Student: The target is a tape measure chaperone, and its site is a mostly helical surface with a short stretch of strand.

The target sequence is: MPETPQQKPPVSLKSLMTPSKTVTIDYPRFKGMTIDLCYLAREELIKLRKKCMSTKWDKKSHQPLEEFDEEKFIVQYCTAVVKGWKGLKYKYLEELLLVDISGLEPEDCLPYTQENAELLMKNANDFDSWVTETVGDLENFTGSK

The starting minibinder, 63 residues long, is: MNLKELLAWVKRLLREGVRGEEIKRRIREKIEEIEKSDPRLARNAKKIMKLLLPLIEEEVDRE

Structure prediction before any mutation:
Amino acid sequence: MPETPQQKPPVSLKSLMTPSKTVTIDYPRFKGMTIDLCYLAREELIKLRKKCMSTKWDKKSHQPLEEFDEEKFIVQYCTAVVKGWKGLKYKYLEELLLVDISGLEPEDCLPYTQENAELLMKNANDFDSWVTETVGDLENFTGSK
Amino acid sequence: MNLKELLAWVKRLLREGVRGEEIKRRIREKIEEIEKSDPRLARNAKKIMKLLLPLIEEEVDRE
């Protein structure tokens, strides 16, 4: 039998959630350098960890064992969170990692590519640390106007 | 040492009740040891532990 007050369904949190978006953030060490970053939510981190797990049958113990592909994780993390940049001048690159820019104009910019981002994350410890801290802090991604 | 062994060691510490700043300190010290022989693994492990330690703690807590 239908009930005679009809109740409005409660608001679903799922209906309020939005996908993560890319936010352009100033890189603090270098004027004019911006990085396009994407917030990495806990659920996305869980999915990423799972993608990098594999299960192998261990003949010695007769049970499945999990292995983790750390190189794949590092690459996929970079892909998920670093979406672009502007103003990454070659003169700044010299301060981030060991490079030879002697044939380049120091004020010209390194273009964003996925390969360049992966190399920067792997080899520029200050850049890597800053990105990792920044994408884990939701406050950097709220107020998106 | 490889990442599988590092993760098993971290889980053992968690089961023994090592948490908070103390487990973070022990992980840092272990990674510094690894860096002497395998700098790439040390760099990867540092990032992985920073990101995944809370998830690993929850896995141990559910056991």

How do they meet?

Tutor: The binder's third helix lies across the target's hydrophobic L45, F68, F73 and Y77, which are bordered by charged residues such as R42, R49 and D128. Its first helix also reaches target F68. All structures and binding effects here are computed, not measured.

Student: What does the binder swap L52F do?

Tutor: Predicted affinity is essentially unchanged. Phenylalanine touches the same target residues as leucine, L45, R49, F68 and F73, so this pocket seems to accept either. The start remains the working design, against which candidates are compared.

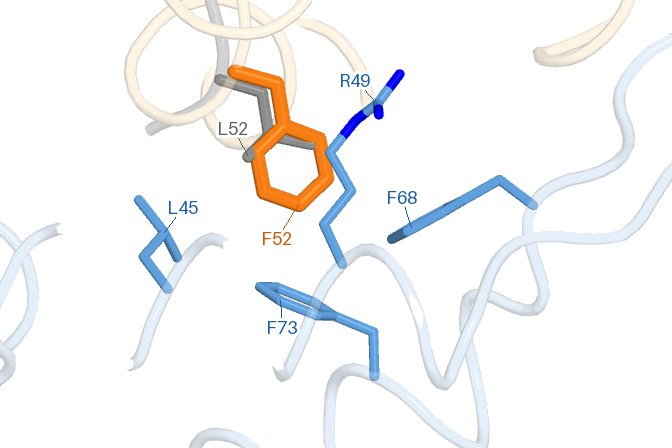
L52F beside target L45, R49, F68 and F73, with the old side chain gray, the new one orange and target residues blue. In every panel, a dashed line is a polar contact in that particular model; the text goes by what most predictions agree on, which may be fewer bonds.

Student: And I48A, one turn away?

Tutor: Predicted affinity decreases sharply. Isoleucine rests against target F68, E70 and F73, whereas the alanine candidate cannot be placed reliably. A methyl group is probably too small to fill that space.

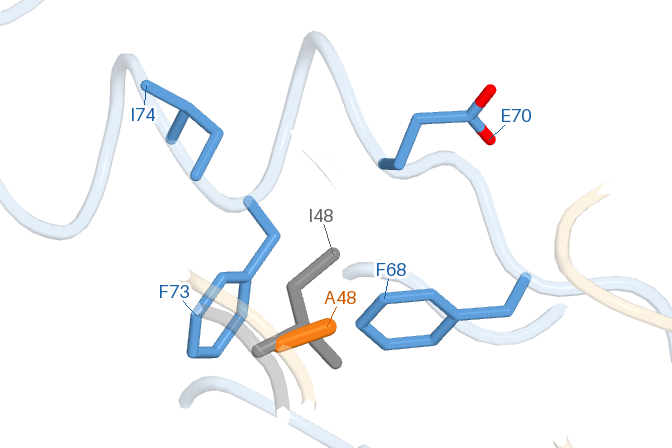
I48A laid onto the earlier pose, near target F68, E70 and F73.

Student: What about R43E, N44K and L55D together?

Tutor: There is a large decrease in predicted affinity, with no dependable pose. Originally, binder R43 hydrogen-bonds to target K122's backbone, N44 bonds to target E71, and L55 covers target R42, L45 and I46. Burying aspartate there may be costly, but no swap is isolated.

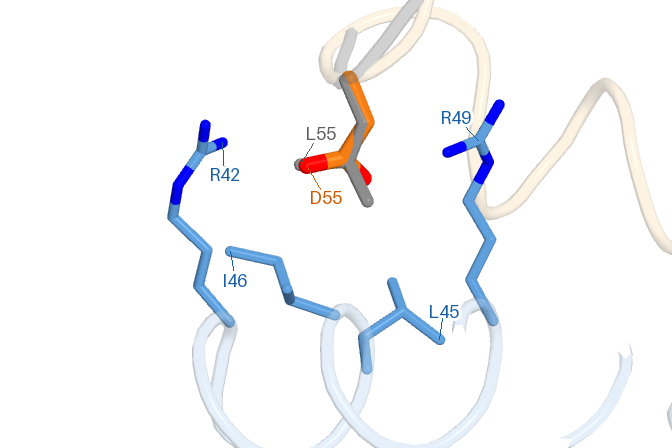
L55D laid onto the earlier pose, near target R42, L45 and I46.

Student: Suppose L55D comes with K47R and E58D instead?

Tutor: Again predicted affinity decreases steeply, and the placement is uncertain. Besides the leucine's contacts, this risks salt bridges from K47 to target D128 and from E58 to target R42. The shared L55D is a suspect, though unproven.

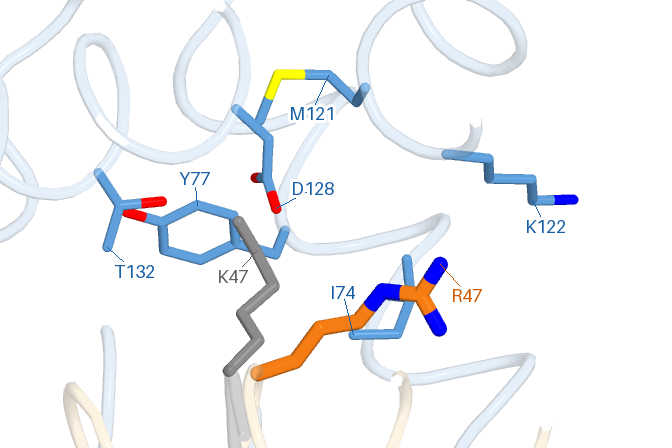
K47R laid onto the earlier pose, near target Y77, D128 and T132.

Student: How does I56Q fare?

Tutor: Predicted affinity decreases greatly, and no reliable pose emerges. Binder I56 only grazes target R49, so contacts don't explain this. Perhaps isoleucine supports the binder's own fold.

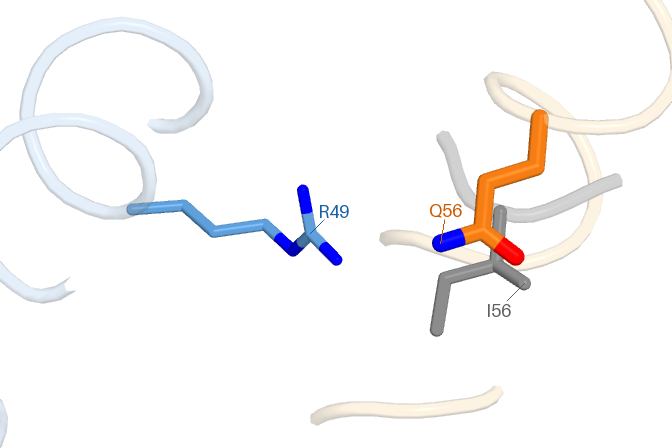
I56Q beside target R49.

Student: What happens with L3I, I48A and L51M?

Tutor: This candidate shows a large decrease in predicted affinity and cannot be positioned with confidence. In the working design, L3 meets target F68 and E70, and L51 meets target F73 and Y77. Since I48A alone is so damaging, it could account for the result.

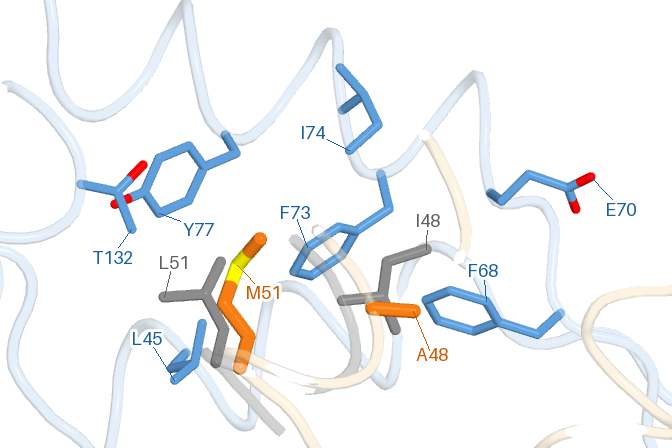
L51M and I48A laid onto the earlier pose, near target F68, F73 and Y77.

Student: And K4N, in the first helix?

Tutor: Predicted affinity increases greatly. Lysine merely brushes target L65 and E66, while asparagine sits against target E67 and hydrogen-bonds to the backbone of F68. A short amide suits an exposed strand backbone and plausibly anchors this helix. K4N joins the working design.

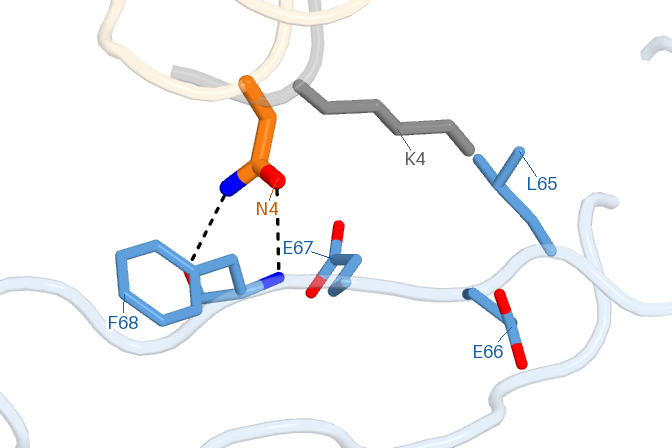
K4N beside target L65, E66, E67 and F68.

Student: What if that position then takes N4D?

Tutor: Predicted affinity decreases sharply, although aspartate keeps the contacts with target E67 and F68. Its negative charge may be unwelcome beside target E66 and E67. Farther away, binder R43 and K47 also lose some packing. Asparagine stays.

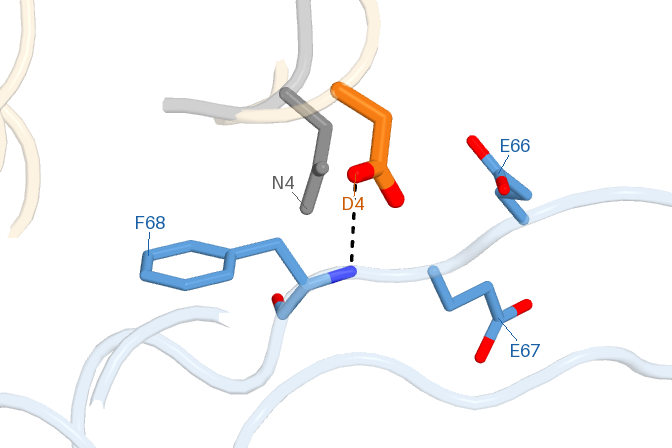
N4D beside target E66, E67 and F68.

Student: Back in the third helix, what does R40N do?

Tutor: It increases predicted affinity and is carried forward. R40 pairs with target E71 in the start, but by now neither arginine nor asparagine holds a steady contact there. Binder R43 even loses its hydrogen bond to target N125, so the contacts leave this gain unexplained.

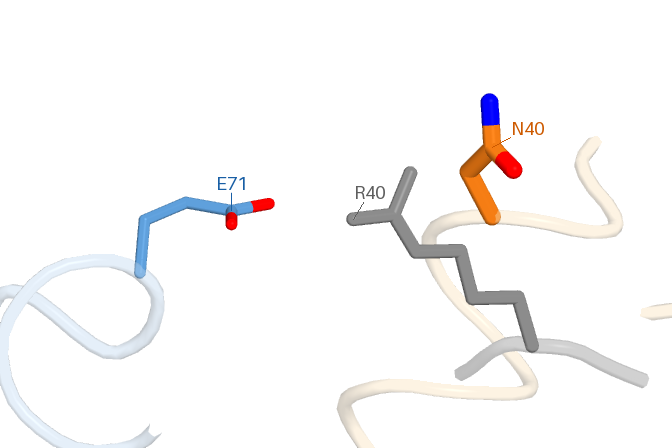
R40N near target E71.

Student: How about N44I?

Tutor: Predicted affinity holds about level. Asparagine bonds to target E71 and leans on I74, while isoleucine only skims target E70. Those contacts appear dispensable, or are offset by new packing elsewhere. The working design keeps N44.

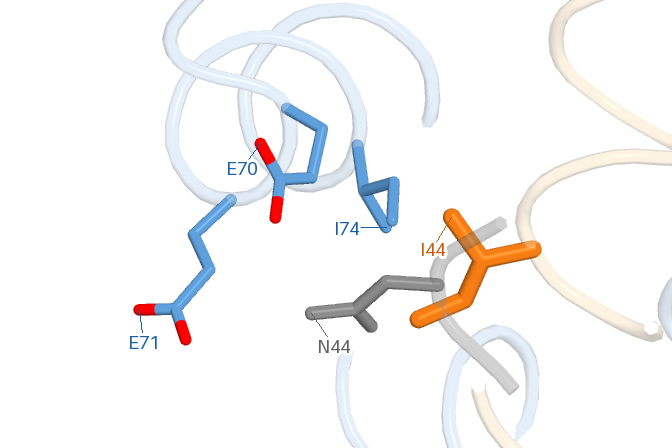
N44I near target E70, E71 and I74.

Student: What comes of R43D, I48Y and L52W?

Tutor: A steep decrease in predicted affinity. Both aromatics keep their predecessors' neighbours, but position 43 leaves target K122, and binder L51 loses target Y77. The larger rings may crowd the interface, or aspartate may be repelled by target D128; this candidate cannot separate those effects.

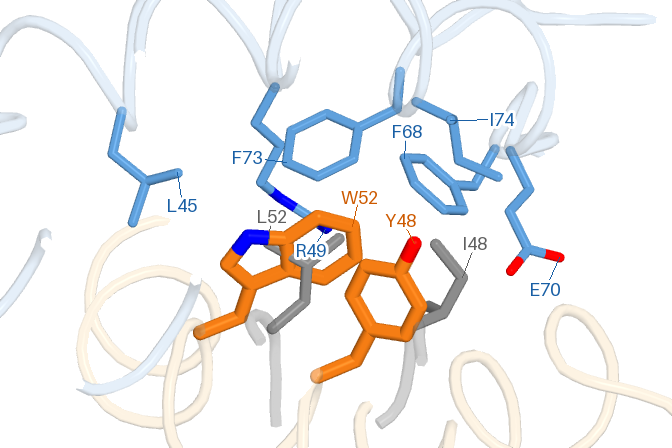
L52W and I48Y near target L45, R49, F68 and F73.

Student: And L51F alone?

Tutor: There is little change in predicted affinity. The ring keeps target Y77 and trades F73 for L45, T132, V135 and G136, while binder L52 loses target L45. Touching more residues need not mean a better fit, and leucine stays.

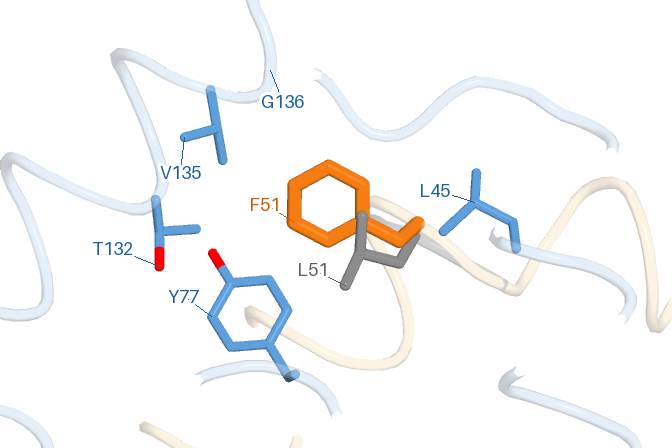
L51F near target L45, Y77 and V135, with the old binder laid onto the new pose.

Student: What does E59V do?

Tutor: Predicted affinity decreases. Glutamate lies along target R49 and forms a salt bridge with it, whereas valine hardly reaches it. Losing that charge pair is the likely cost.

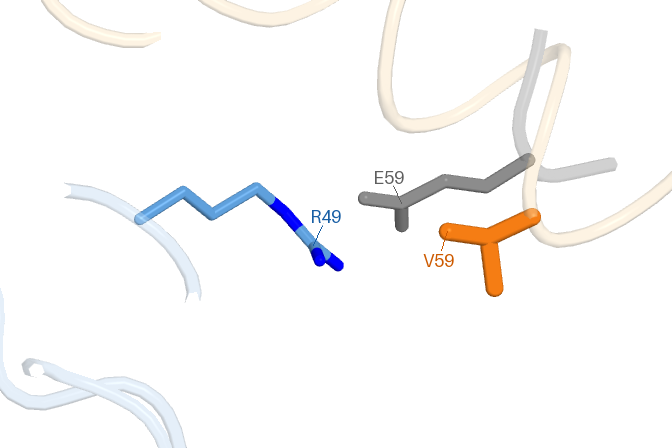
E59V beside target R49.

Student: What about R43P, L55F and I56V?

Tutor: Predicted affinity decreases heavily, with no trustworthy pose. The swaps put at risk R43's contact with target K122 and L55's fit against target R42, L45 and I46. Proline can also disrupt a helix, but any of the three could contribute.

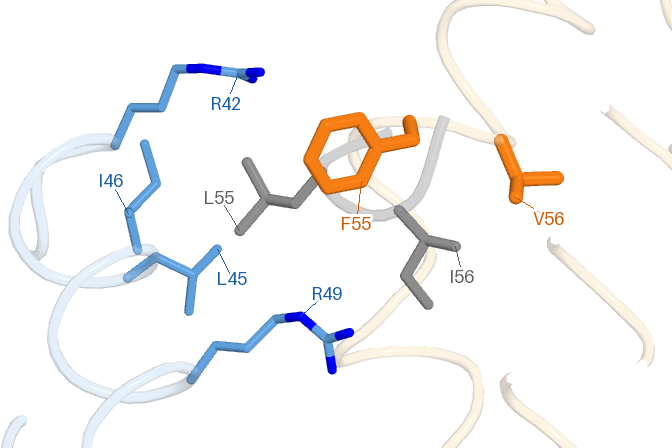
L55F and I56V laid onto the earlier pose, near target R42, L45, I46 and R49.

Student: And I48V, L52Y and E58D?

Tutor: The decrease in predicted affinity is large. Valine loses isoleucine's steady contacts, and tyrosine gives up target L45 and R49 while hydrogen-bonding to E70. Aspartate still pairs with target R42, which suggests the trouble lies in the hydrophobic centre.

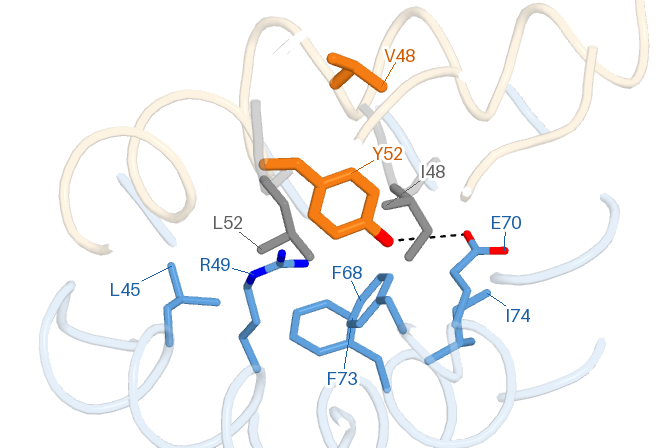
L52Y and I48V near target F68, E70 and F73.

Student: How do K47L, L51M and L52V fare?

Tutor: Together they decrease predicted affinity greatly. Leucine cannot keep lysine's salt bridge to target D128, although binder K50 picks one up. Methionine preserves the contacts at 51, but valine retains only target F73. An underfilled pocket at 52 is one plausible cause.

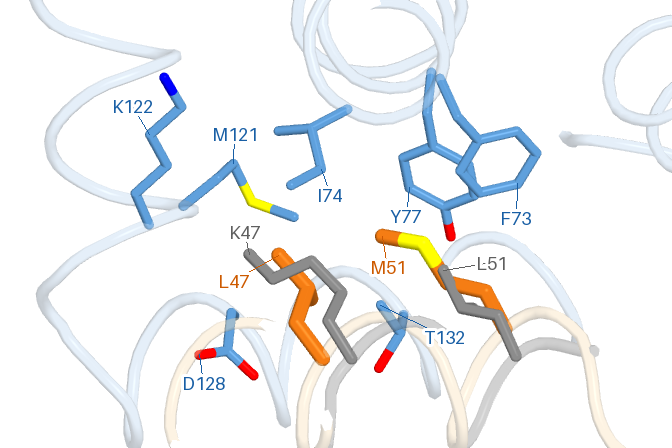
K47L and L51M near target F73, Y77, M121 and D128.

Student: What about L3I, L51F and L52F?

Tutor: Predicted affinity increases, and all three enter the working design. I3 keeps target F68 and E70. F51 holds target Y77 and trades F73 for L45 and G136, while F52 trades target L45 for L48. Each phenylalanine was about neutral alone, so the rings may complement each other, or L3I may contribute.

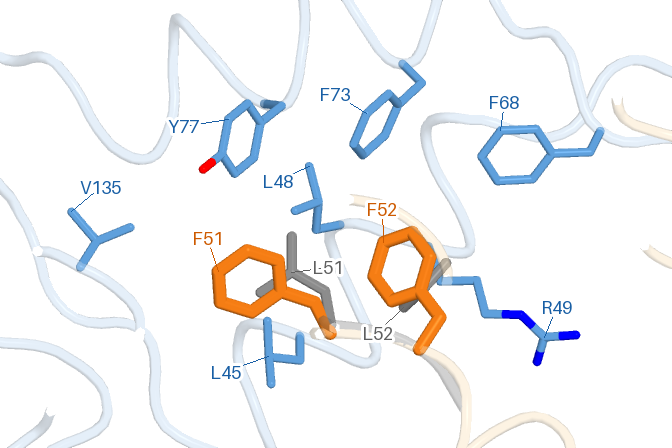
L52F and L51F near target L45, L48, F68 and Y77, with the old binder laid onto the new pose.

Student: And N40Y, K46R and E57I?

Tutor: Predicted affinity stays much the same. Asparagine scarcely reaches target E70, and tyrosine settles against target I74 without evident benefit. Binder positions 46 and 57 make no lasting target contact before or after. None is kept.

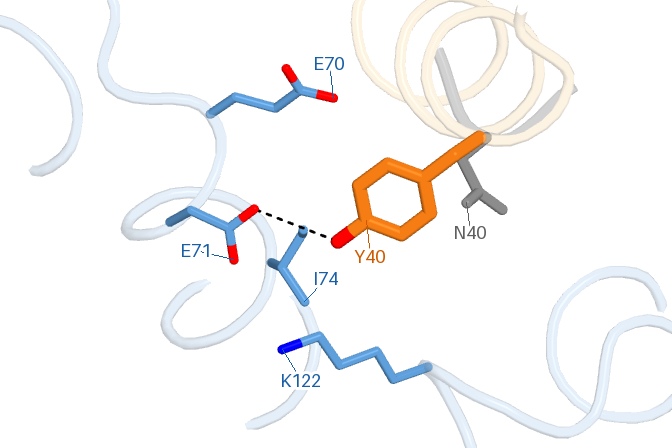
N40Y near target E70, E71, I74 and K122.

Student: Which design ranks highest overall?

Tutor: The one carrying L3I, K4N, R40N, L51F and L52F, whose predicted affinity is far above the start's.

Its sequence is: MNINELLAWVKRLLREGVRGEEIKRRIREKIEEIEKSDPNLARNAKKIMKFFLPLIEEEVDRE

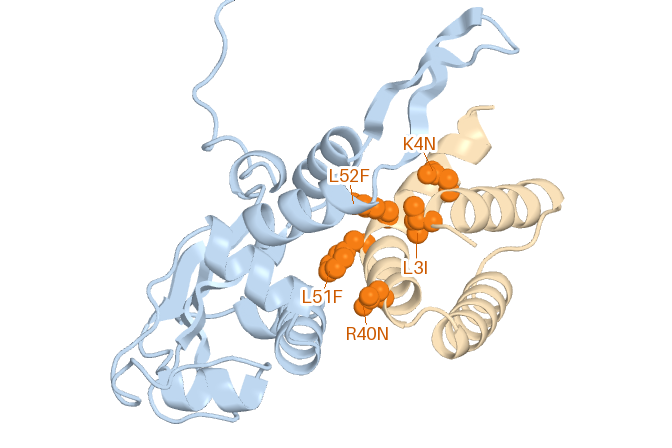
The whole final complex, with the target pale blue, the binder pale orange and side chains that differ from the start as orange spheres.

Student: So what does this target want from a binder?

Tutor: The predictions favor a hydrophobic face on the third helix: isoleucine at 48 against target F68 and F73, phenylalanines at 51 and 52 in combination with I3 in the first helix, and leucine at 55 over target L45 and I46. The clearest single gain comes from a neutral amide at binder position 4, bonded to the target's strand. Around this centre, they favor keeping complementary charges, most clearly E59 with target R49, and probably K47 with target D128 and E58 with target R42. Asparagine is preferred to arginine at 40, for unclear reasons.

They disfavor alanine at 48, aspartate at 4, glutamine at 56 and valine at 59. Aspartate at 55, proline at 43, and valine, tyrosine or tryptophan at 52 also look risky, though that evidence comes only from combined swaps.